Student: What is the target here, and what are we starting from?

Tutor: The target is a DUF4160 domain-containing protein from Azospirillum; DUF marks a domain of unknown function. The binder is a 90-residue helical minibinder. Here are the two sequences.

Target: MGKLLRGTNWYLEVRGREHYPAHFHVVGPDFAALVSIETLEIRESDLPRAVKREALEWAATNRDKLVAEWNRMNPDLPFSL

Starting binder: DIEKAIRYLEEARREARAAGDTELSWAALELKQALRGNPKNLPRYAEAVAEEFGRSRSSRALVRVFRELLKYGLIDREQFEYYVSEILRQ

Here is the predicted structure of the unmutated complex.
Amino acid sequence: MGKLLRGTNWYLEVRGREHYPAHFHVVGPDFAALVSIETLEIRESDLPRAVKREALEWAATNRDKLVAEWNRMNPDLPFSL
Amino acid sequence: DIEKAIRYLEEARREARAAGDTELSWAALELKQALRGNPKNLPRYAEAVAEEFGRSRSSRALVRVFRELLKYGLIDREQFEYYVSEILRQ
């Protein structure tokens, strides 16, 4: 359980049992992207414009929450900004 | 200390991002965070960076990274030679 933001038909979550770099997932019906917590670079999938804007704006202002959730879910992979 | 390696890695990351090389940028970020957080799996992350390197011309900073890792005993000479050879294959 690591979902931090929900939109219409999509969600943003941090998962455990991961690997570096510290990242979160943005997942919907037709997309599954990885986004770096440190740089907000997107990998693996393009996001719809509205999803990208909402997710990245939230992430930019909630970086500390993302870092805390990463460390909670991945205690063997500590990360700080 | 590994601060030089981190500086060279950040240089390499920025160069890769500017060139549009997302995979290399991501691999450099992975190695940097492993160095700071949990270097126990360092060979795995160094290998990932070296593989992405073979496809990119922005590689001088990363050779310097591997030199610092060798100097501080975080990789051995065989690993160093392997990783540098991957960088230079291109």

Student: What does the site look like?

Tutor: It combines strand residues (H23, L34 to S36, L40 to R43) with loops carrying H19 to A22, E38, T39, E44 and D76 to F79. So there is a greasy, aromatic side around Y20, P21 and F79, and a charged side where E38, E41 and E44 sit near R43. The poses are computed, and so are the outcomes: each candidate is judged by how a structure prediction model scores its interface against the parent sequence's. Nothing here is measured.

Student: The first candidate is L29F/K32V, both on the binder's helix 2. How would you rate it as a change to binding?

Tutor: Harmful, most likely, and by a large margin, so the parent sequence stays. In the parent, L29 lies against the target's P21, E38 and T39, while K32 forms a salt bridge with E38. The model finds no reliable pose for the variant, so its new contacts can't be read. Valine can't replace lysine's charge beside E38, which may contribute, but the two mutations aren't separated.

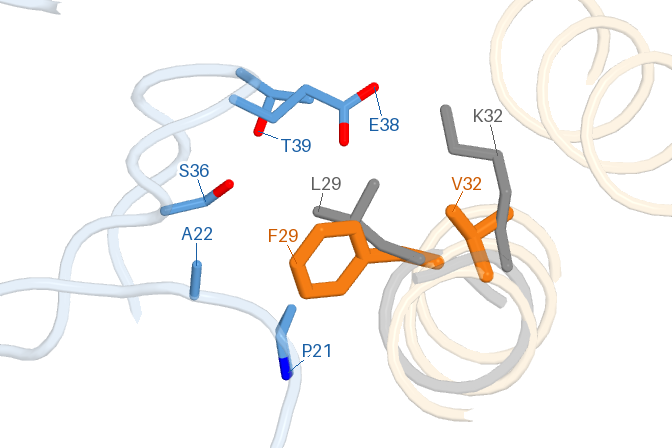
L29F/K32V laid onto the parent pose, with the old side chains in gray, the new ones in orange and target residues P21, A22, S36, E38 and T39 in blue. In every panel, a dashed line is a polar contact in that particular model; some don't hold up in repeat predictions, and the text doesn't count them.

Student: Next is Q33L, also on helix 2. Does it make this a weaker binder?

Tutor: Yes, much weaker, according to the prediction; the parent is kept. Q33 touches the target's Y20, P21 and F79, and its side chain also hydrogen-bonds to E38 and to the backbone of A22. Leucine is similar in size but can't make those hydrogen bonds, a likely reason for the drop. The variant's own pose is too uncertain to check.

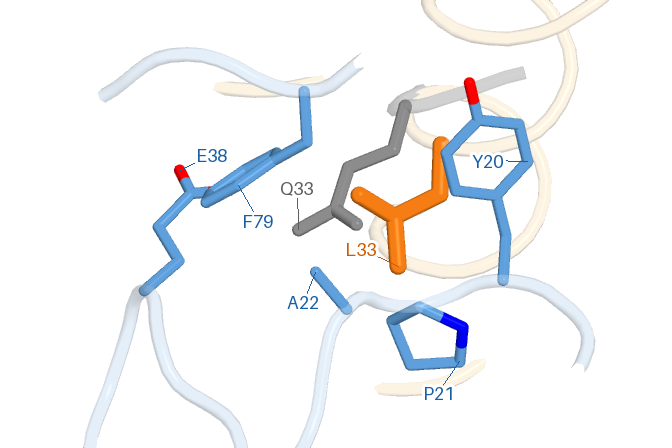
Q33L laid onto the parent pose, with target residues Y20, P21, A22, E38 and F79.

Student: Now L29E, a mutation to an acid at a helix 2 position near acidic E38. Does it cost us anything in binding?

Tutor: No, it is predicted to gain binding, and E29 is carried forward. Leucine's contacts with the target's P21, E38 and T39 give way to contact with P21 and a hydrogen bond to S36. E29 does sit close to E38 and E41, which share its charge. The inference is that a polar partner for S36 outweighs that repulsion.

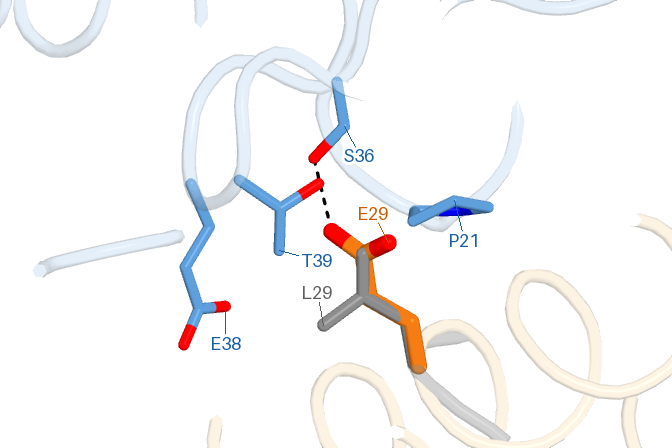
L29E, with target residues P21, S36, E38 and T39.

Student: With E29 in the parent sequence, the next candidate is A48Y/F53Y, on helix 3. Should we expect higher affinity?

Tutor: Yes, an increase is expected, and both tyrosines join the parent. Neither A48 nor F53 had a steady target contact. Y48 now rests against the target's H19 and Y53 against R43, while the binder's Y45 picks up L77. Tyrosine brings both a ring and a polar hydroxyl, which plausibly suits such neighbors, but the gain belongs to the pair.

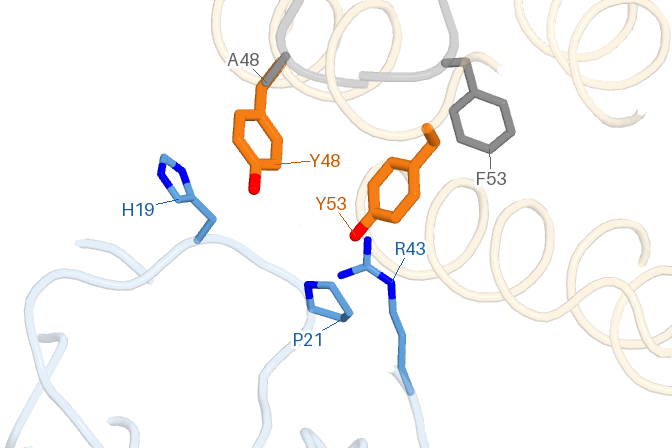
A48Y/F53Y with the old binder laid onto the new pose, and target residues H19, P21 and R43.

Student: G37N, at the end of helix 2: good or bad for binding?

Tutor: Neither good nor bad, by prediction, so G37 stays. Glycine makes only slight contact with the target's Y20 and P78. Asparagine lies against P78 and F79 and hydrogen-bonds to the backbone of S80. Elsewhere, though, the binder's E52 loses its salt bridge with R43, and R17 swaps a hydrogen bond to the T39 backbone for a salt bridge with E41. Gains and losses may simply cancel.

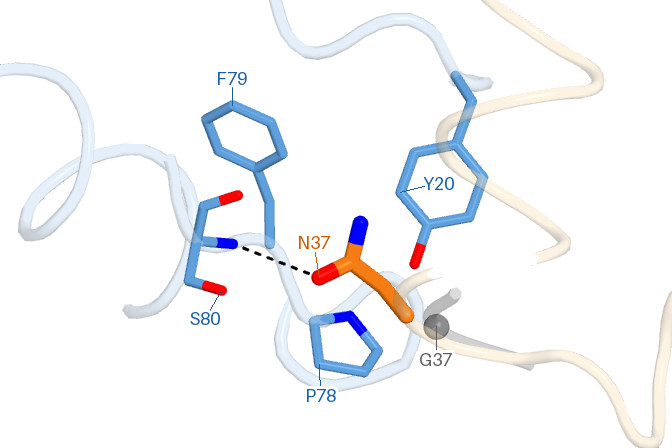
G37N, with target residues Y20, P78, F79 and S80.

Student: Does the S25N variant, on helix 2, gain or lose affinity for the target?

Tutor: It loses affinity in the prediction, and the parent stands. S25 hydrogen-bonds to the target's E41; N25 hardly meets that residue, and the neighboring W26 lets go of it too. Asparagine is also polar, so polarity alone isn't enough here. Its larger size may be the problem.

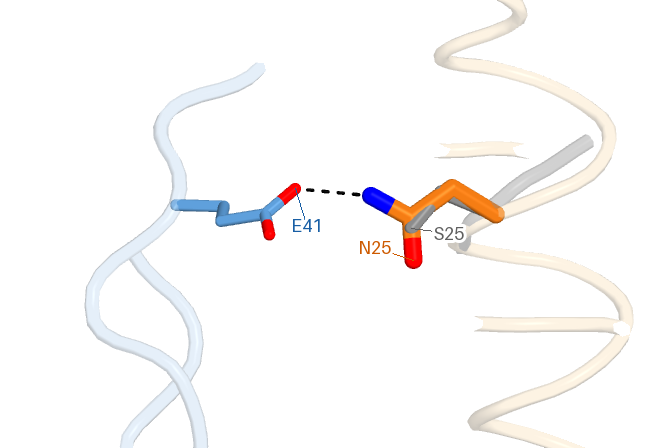
S25N, with target residue E41.

Student: Y53W swaps one of the new helix 3 tyrosines for a larger aromatic. How do you rate it?

Tutor: Harmful, most likely, so Y53 remains. The tyrosine packs against the target's R43, whereas the tryptophan has no steady target contact, and the binder's E52 loses its salt bridge with R43 as well. Tryptophan is bulkier and lacks the hydroxyl; either could matter.

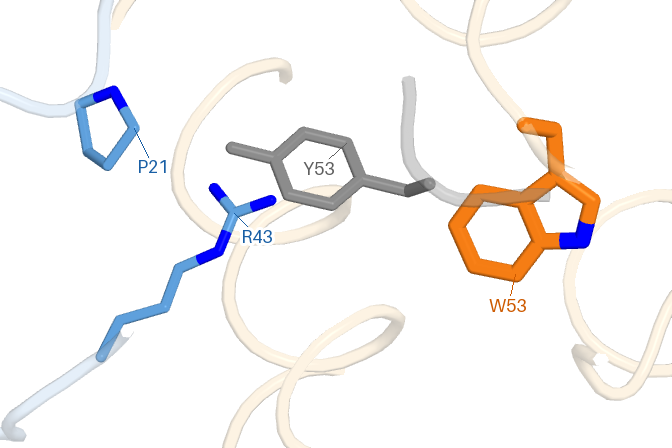
Y53W, with target residues P21 and R43.

Student: Take R17N/E30K, on helices 1 and 2. Is this a weaker binder?

Tutor: Yes, far weaker as modelled, and neither mutation is kept. R17 hydrogen-bonds to the backbone of the target's T39 and lies along E41; E30 touches Y20 and P21. Asparagine removes a positive charge near E41, which could hurt, but no trustworthy pose emerges and the pair can't be split.

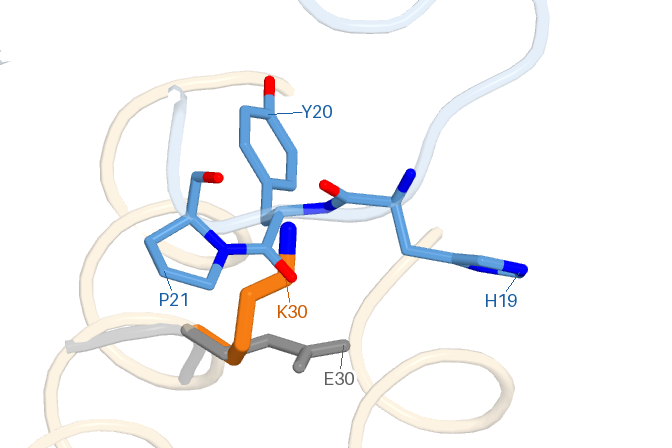
E30K laid onto the parent pose, with target residues H19, Y20 and P21.

Student: And W26L/Q33M, both on helix 2: any cost in binding?

Tutor: Yes, a heavy predicted loss; the parent is unchanged. W26 spans the target's P21, H23, L34, V35, S36, E41 and R43, the widest reach of any binder residue. Leucine is much smaller, and methionine lacks the amide that Q33 uses for its hydrogen bonds. Both probably matter, though the variant's pose is unreliable and the shares are unknown.

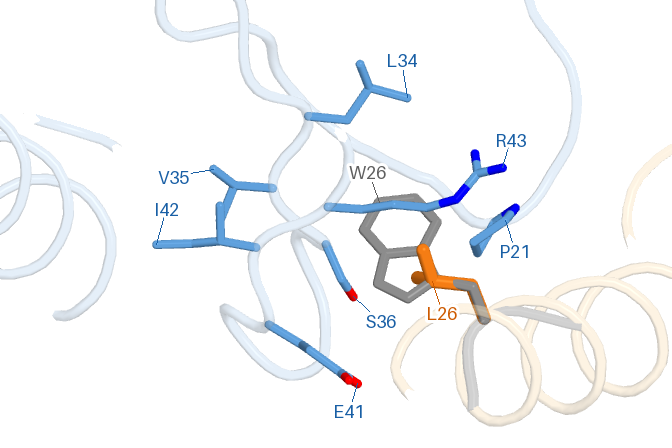
W26L laid onto the parent pose, with target residues P21, L34, V35, S36, E41, I42 and R43.

Student: Is A34N, further along helix 2, expected to raise affinity?

Tutor: No; a large decrease is expected, so A34 stays. Both alanine and asparagine touch the target's Y20. What disappears is around them: the binder's Y45 loses Y20 and L77, and R17 loses its hydrogen bond to the T39 backbone. Asparagine is larger than alanine, so it may disturb a snug fit.

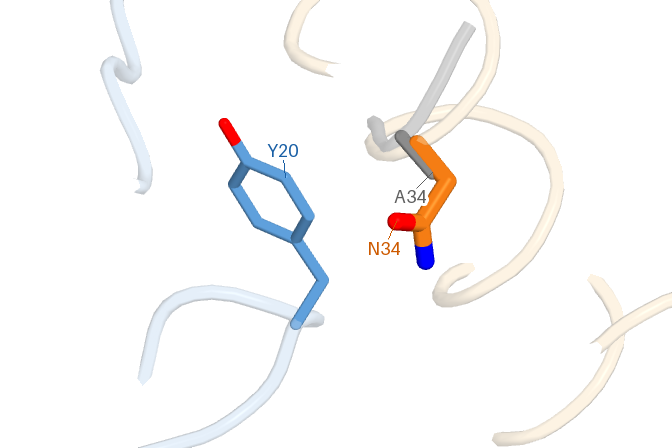
A34N, with target residue Y20.

Student: R17A/E52V removes two charged side chains, on helices 1 and 3. Good or bad for binding?

Tutor: Neither, as predicted; the parent is retained. R17 gives up its T39 hydrogen bond and most of its contact with the target's E41, and E52 its salt bridge with R43. E52 also sat near the like-charged E44, so removing it may relieve some repulsion. Together, at least, these contacts look dispensable.

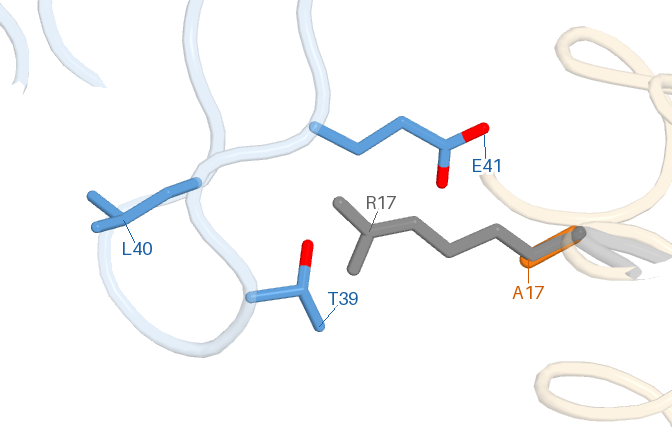
R17A, with target residues T39, L40 and E41.

Student: E30M tests position 30 on its own. Does it gain or lose affinity?

Tutor: Neither; predicted affinity is unchanged, and E30 stays. Methionine touches the target's Y20 and P21 just as glutamate did. Around it, the binder's R13 and R17 gain salt bridges with E41, while E23 loses its own with R43. Position 30 apparently doesn't need a charge.

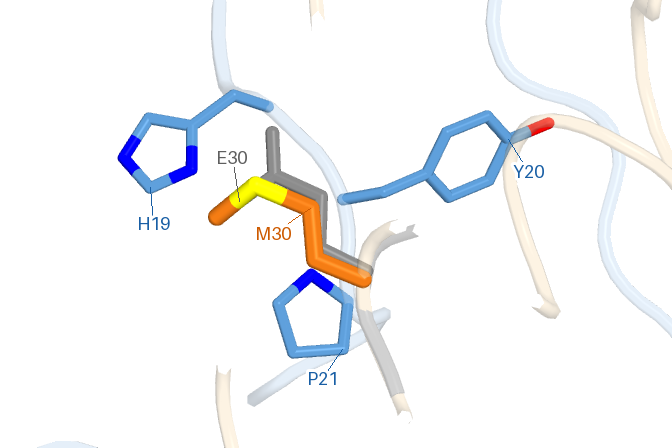
E30M, with target residues H19, Y20 and P21.

Student: Y53E puts an acid near the target's R43. How would you rate it?

Tutor: Harmful, most likely, so Y53 is kept again. Opposite charges might be expected to attract, yet E53 has no steady target contact, and E52 loses its salt bridge with R43. Glutamate has no aromatic ring, which may be what Y53 offers R43.

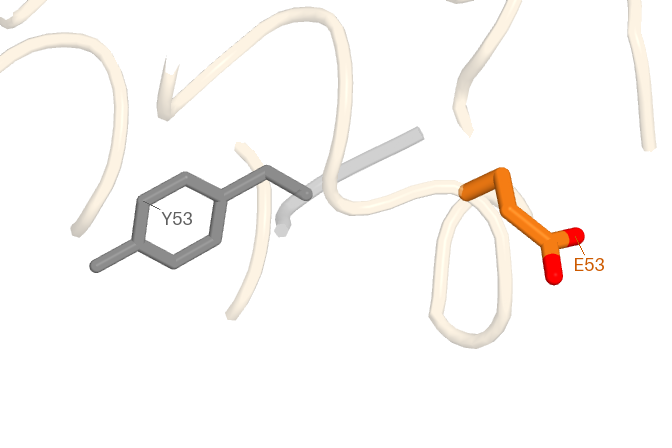
Y53E with the old binder laid onto the new pose; no target residue is close enough to be drawn.

Student: Does W26E make the binder weaker?

Tutor: Yes, much weaker by prediction, and W26 stays. The tryptophan's broad contact runs from the target's P21 across L34 and V35 to R43. Glutamate is smaller, and it brings a negative charge close to E41. Either could explain the loss, but the model offers no dependable pose.

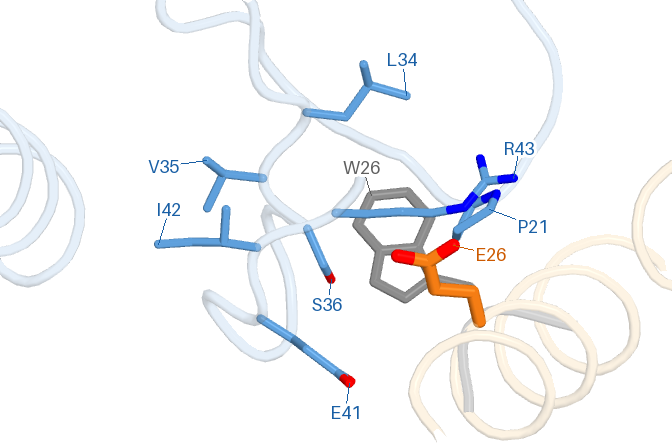
W26E laid onto the parent pose, with target residues P21, L34, V35, S36, E41, I42 and R43.

Student: S25K sets a positive charge opposite the target's E41. Does it cost any binding?

Tutor: Yes, a large predicted loss, so S25 holds its place. K25 does form a salt bridge with E41, but R17 loses its contacts with T39 and E41's packing, and R13 comes away from T39. Lysine is far bulkier than serine, so crowding is a plausible reason.

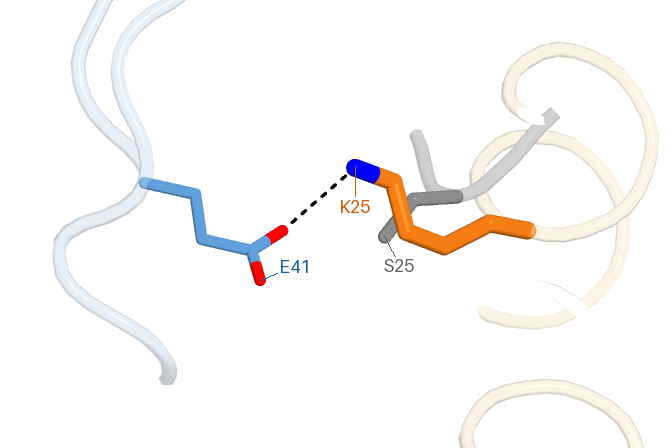
S25K, with target residue E41.

Student: Would S25N/W26N be expected to increase affinity?

Tutor: No; a large decrease is expected, and the parent remains. S25's hydrogen bond to the target's E41 and W26's broad contact are both at stake. Asparagine has neither tryptophan's size nor its ring. No reliable pose shows what replaces them.

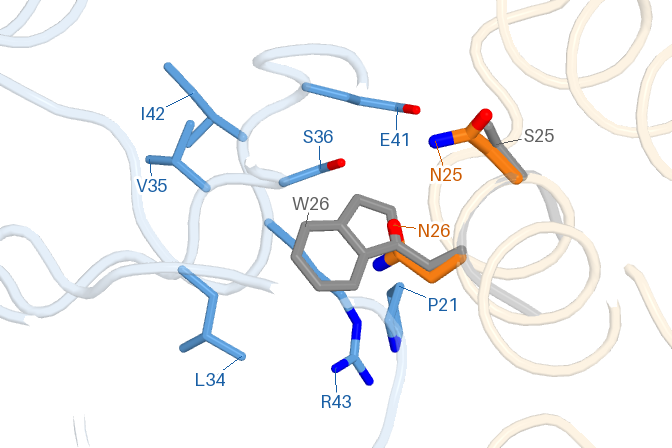
S25N/W26N laid onto the parent pose, with target residues P21, L34, V35, S36, E41, I42 and R43.

Student: W26M/N38A: good or bad?

Tutor: Bad, and severely so in the prediction; neither is adopted. Methionine is greasy but smaller than tryptophan and not aromatic. N38, in the loop after helix 2, hydrogen-bonds to the backbone of the target's D76, which alanine's side chain can't do. With no dependable pose, the blame can't be divided.

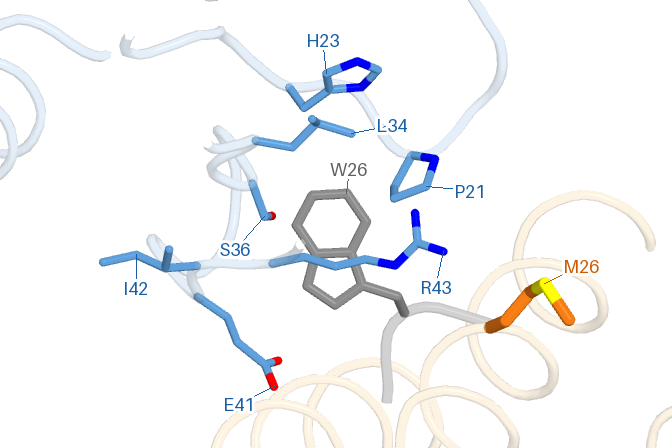
W26M laid onto the parent pose, with target residues P21, H23, L34, S36, E41, I42 and R43.

Student: Does A34F gain or lose affinity, facing the target's Y20?

Tutor: It loses a great deal of predicted affinity, so A34 stays. F34 still touches Y20, and R13 and R17 gain salt bridges with E41, but S25 loses its hydrogen bond to E41 and W26 its contact there. As with asparagine, the larger side chain may not fit.

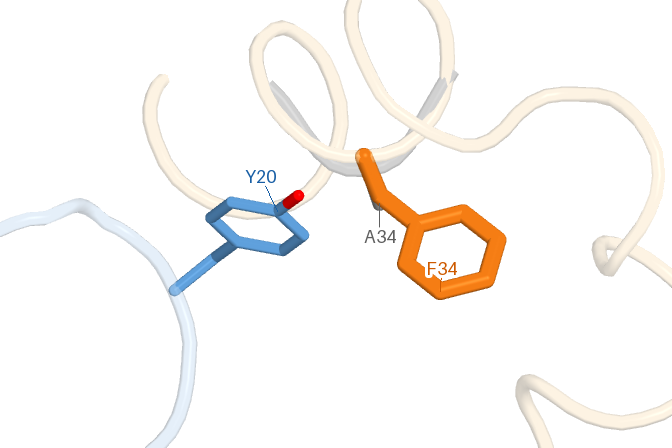
A34F, with target residue Y20.

Student: And T22V, near the start of helix 2. How do you rate it?

Tutor: Beneficial, most likely, and V22 enters the parent sequence. Threonine and valine both pack against the target's R43, so the contacts don't explain the gain. Valine is similar in size but less polar, which may suit this spot better.

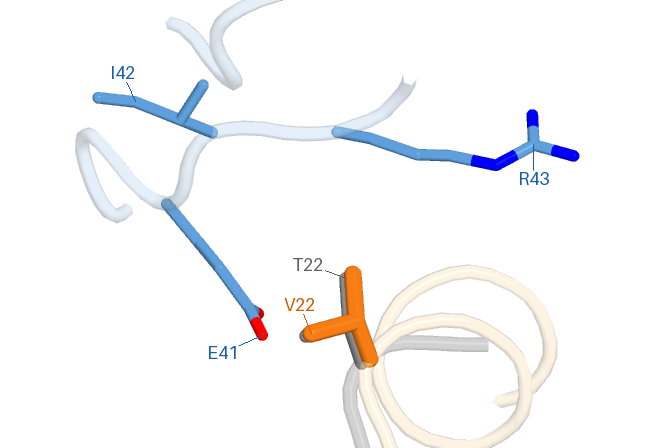
T22V, with target residues E41, I42 and R43.

Student: So which design comes out on top?

Tutor: The one carrying T22V, L29E, A48Y and F53Y. It is predicted to be far better than the starting design, with a confident modelled interface.

Final binder: DIEKAIRYLEEARREARAAGDVELSWAAEELKQALRGNPKNLPRYAEYVAEEYGRSRSSRALVRVFRELLKYGLIDREQFEYYVSEILRQ

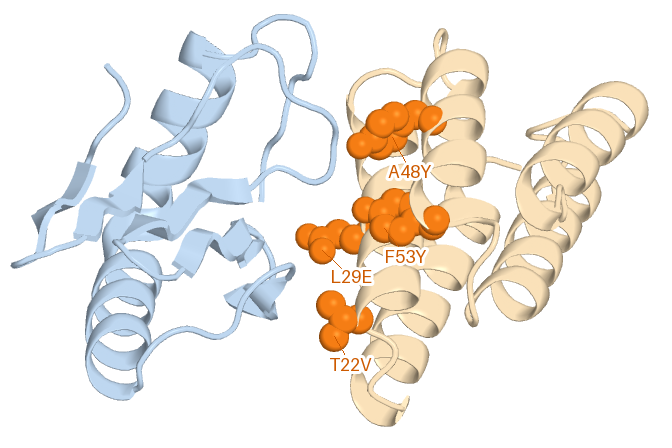
The whole final complex, with the target in pale blue, the binder in pale orange and the side chains that differ from the start as orange spheres.

Student: What, then, does this target want from a binder?

Tutor: The predictions favor a helix 2 that carries most of the interface. Position 26 wants tryptophan: every replacement fared far worse, though only glutamate was tried alone. Position 33 wants glutamine, whose hydrogen bonds a greasy side chain can't supply. Positions 25 and 34 want to stay small, as serine and alanine; adding bulk hurt even where a contact with E41 or Y20 survived. Position 29 favors glutamate over leucine, and 22 valine over threonine.

On helix 3, tyrosine at 53 beats tryptophan and glutamate beside R43. Tyrosine at 48, next to H19, looks useful but was only tested together with 53.

Some positions are forgiving. Position 30 accepts methionine, 37 accepts asparagine, and R17 and E52 can be lost together as alanine and valine. Keeping K32 opposite E38 and N38 near D76 seems prudent, though neither was tested alone. Above all, avoid trading a well-fitted side chain for one new charge: S25K gained a salt bridge and was still predicted to bind far worse.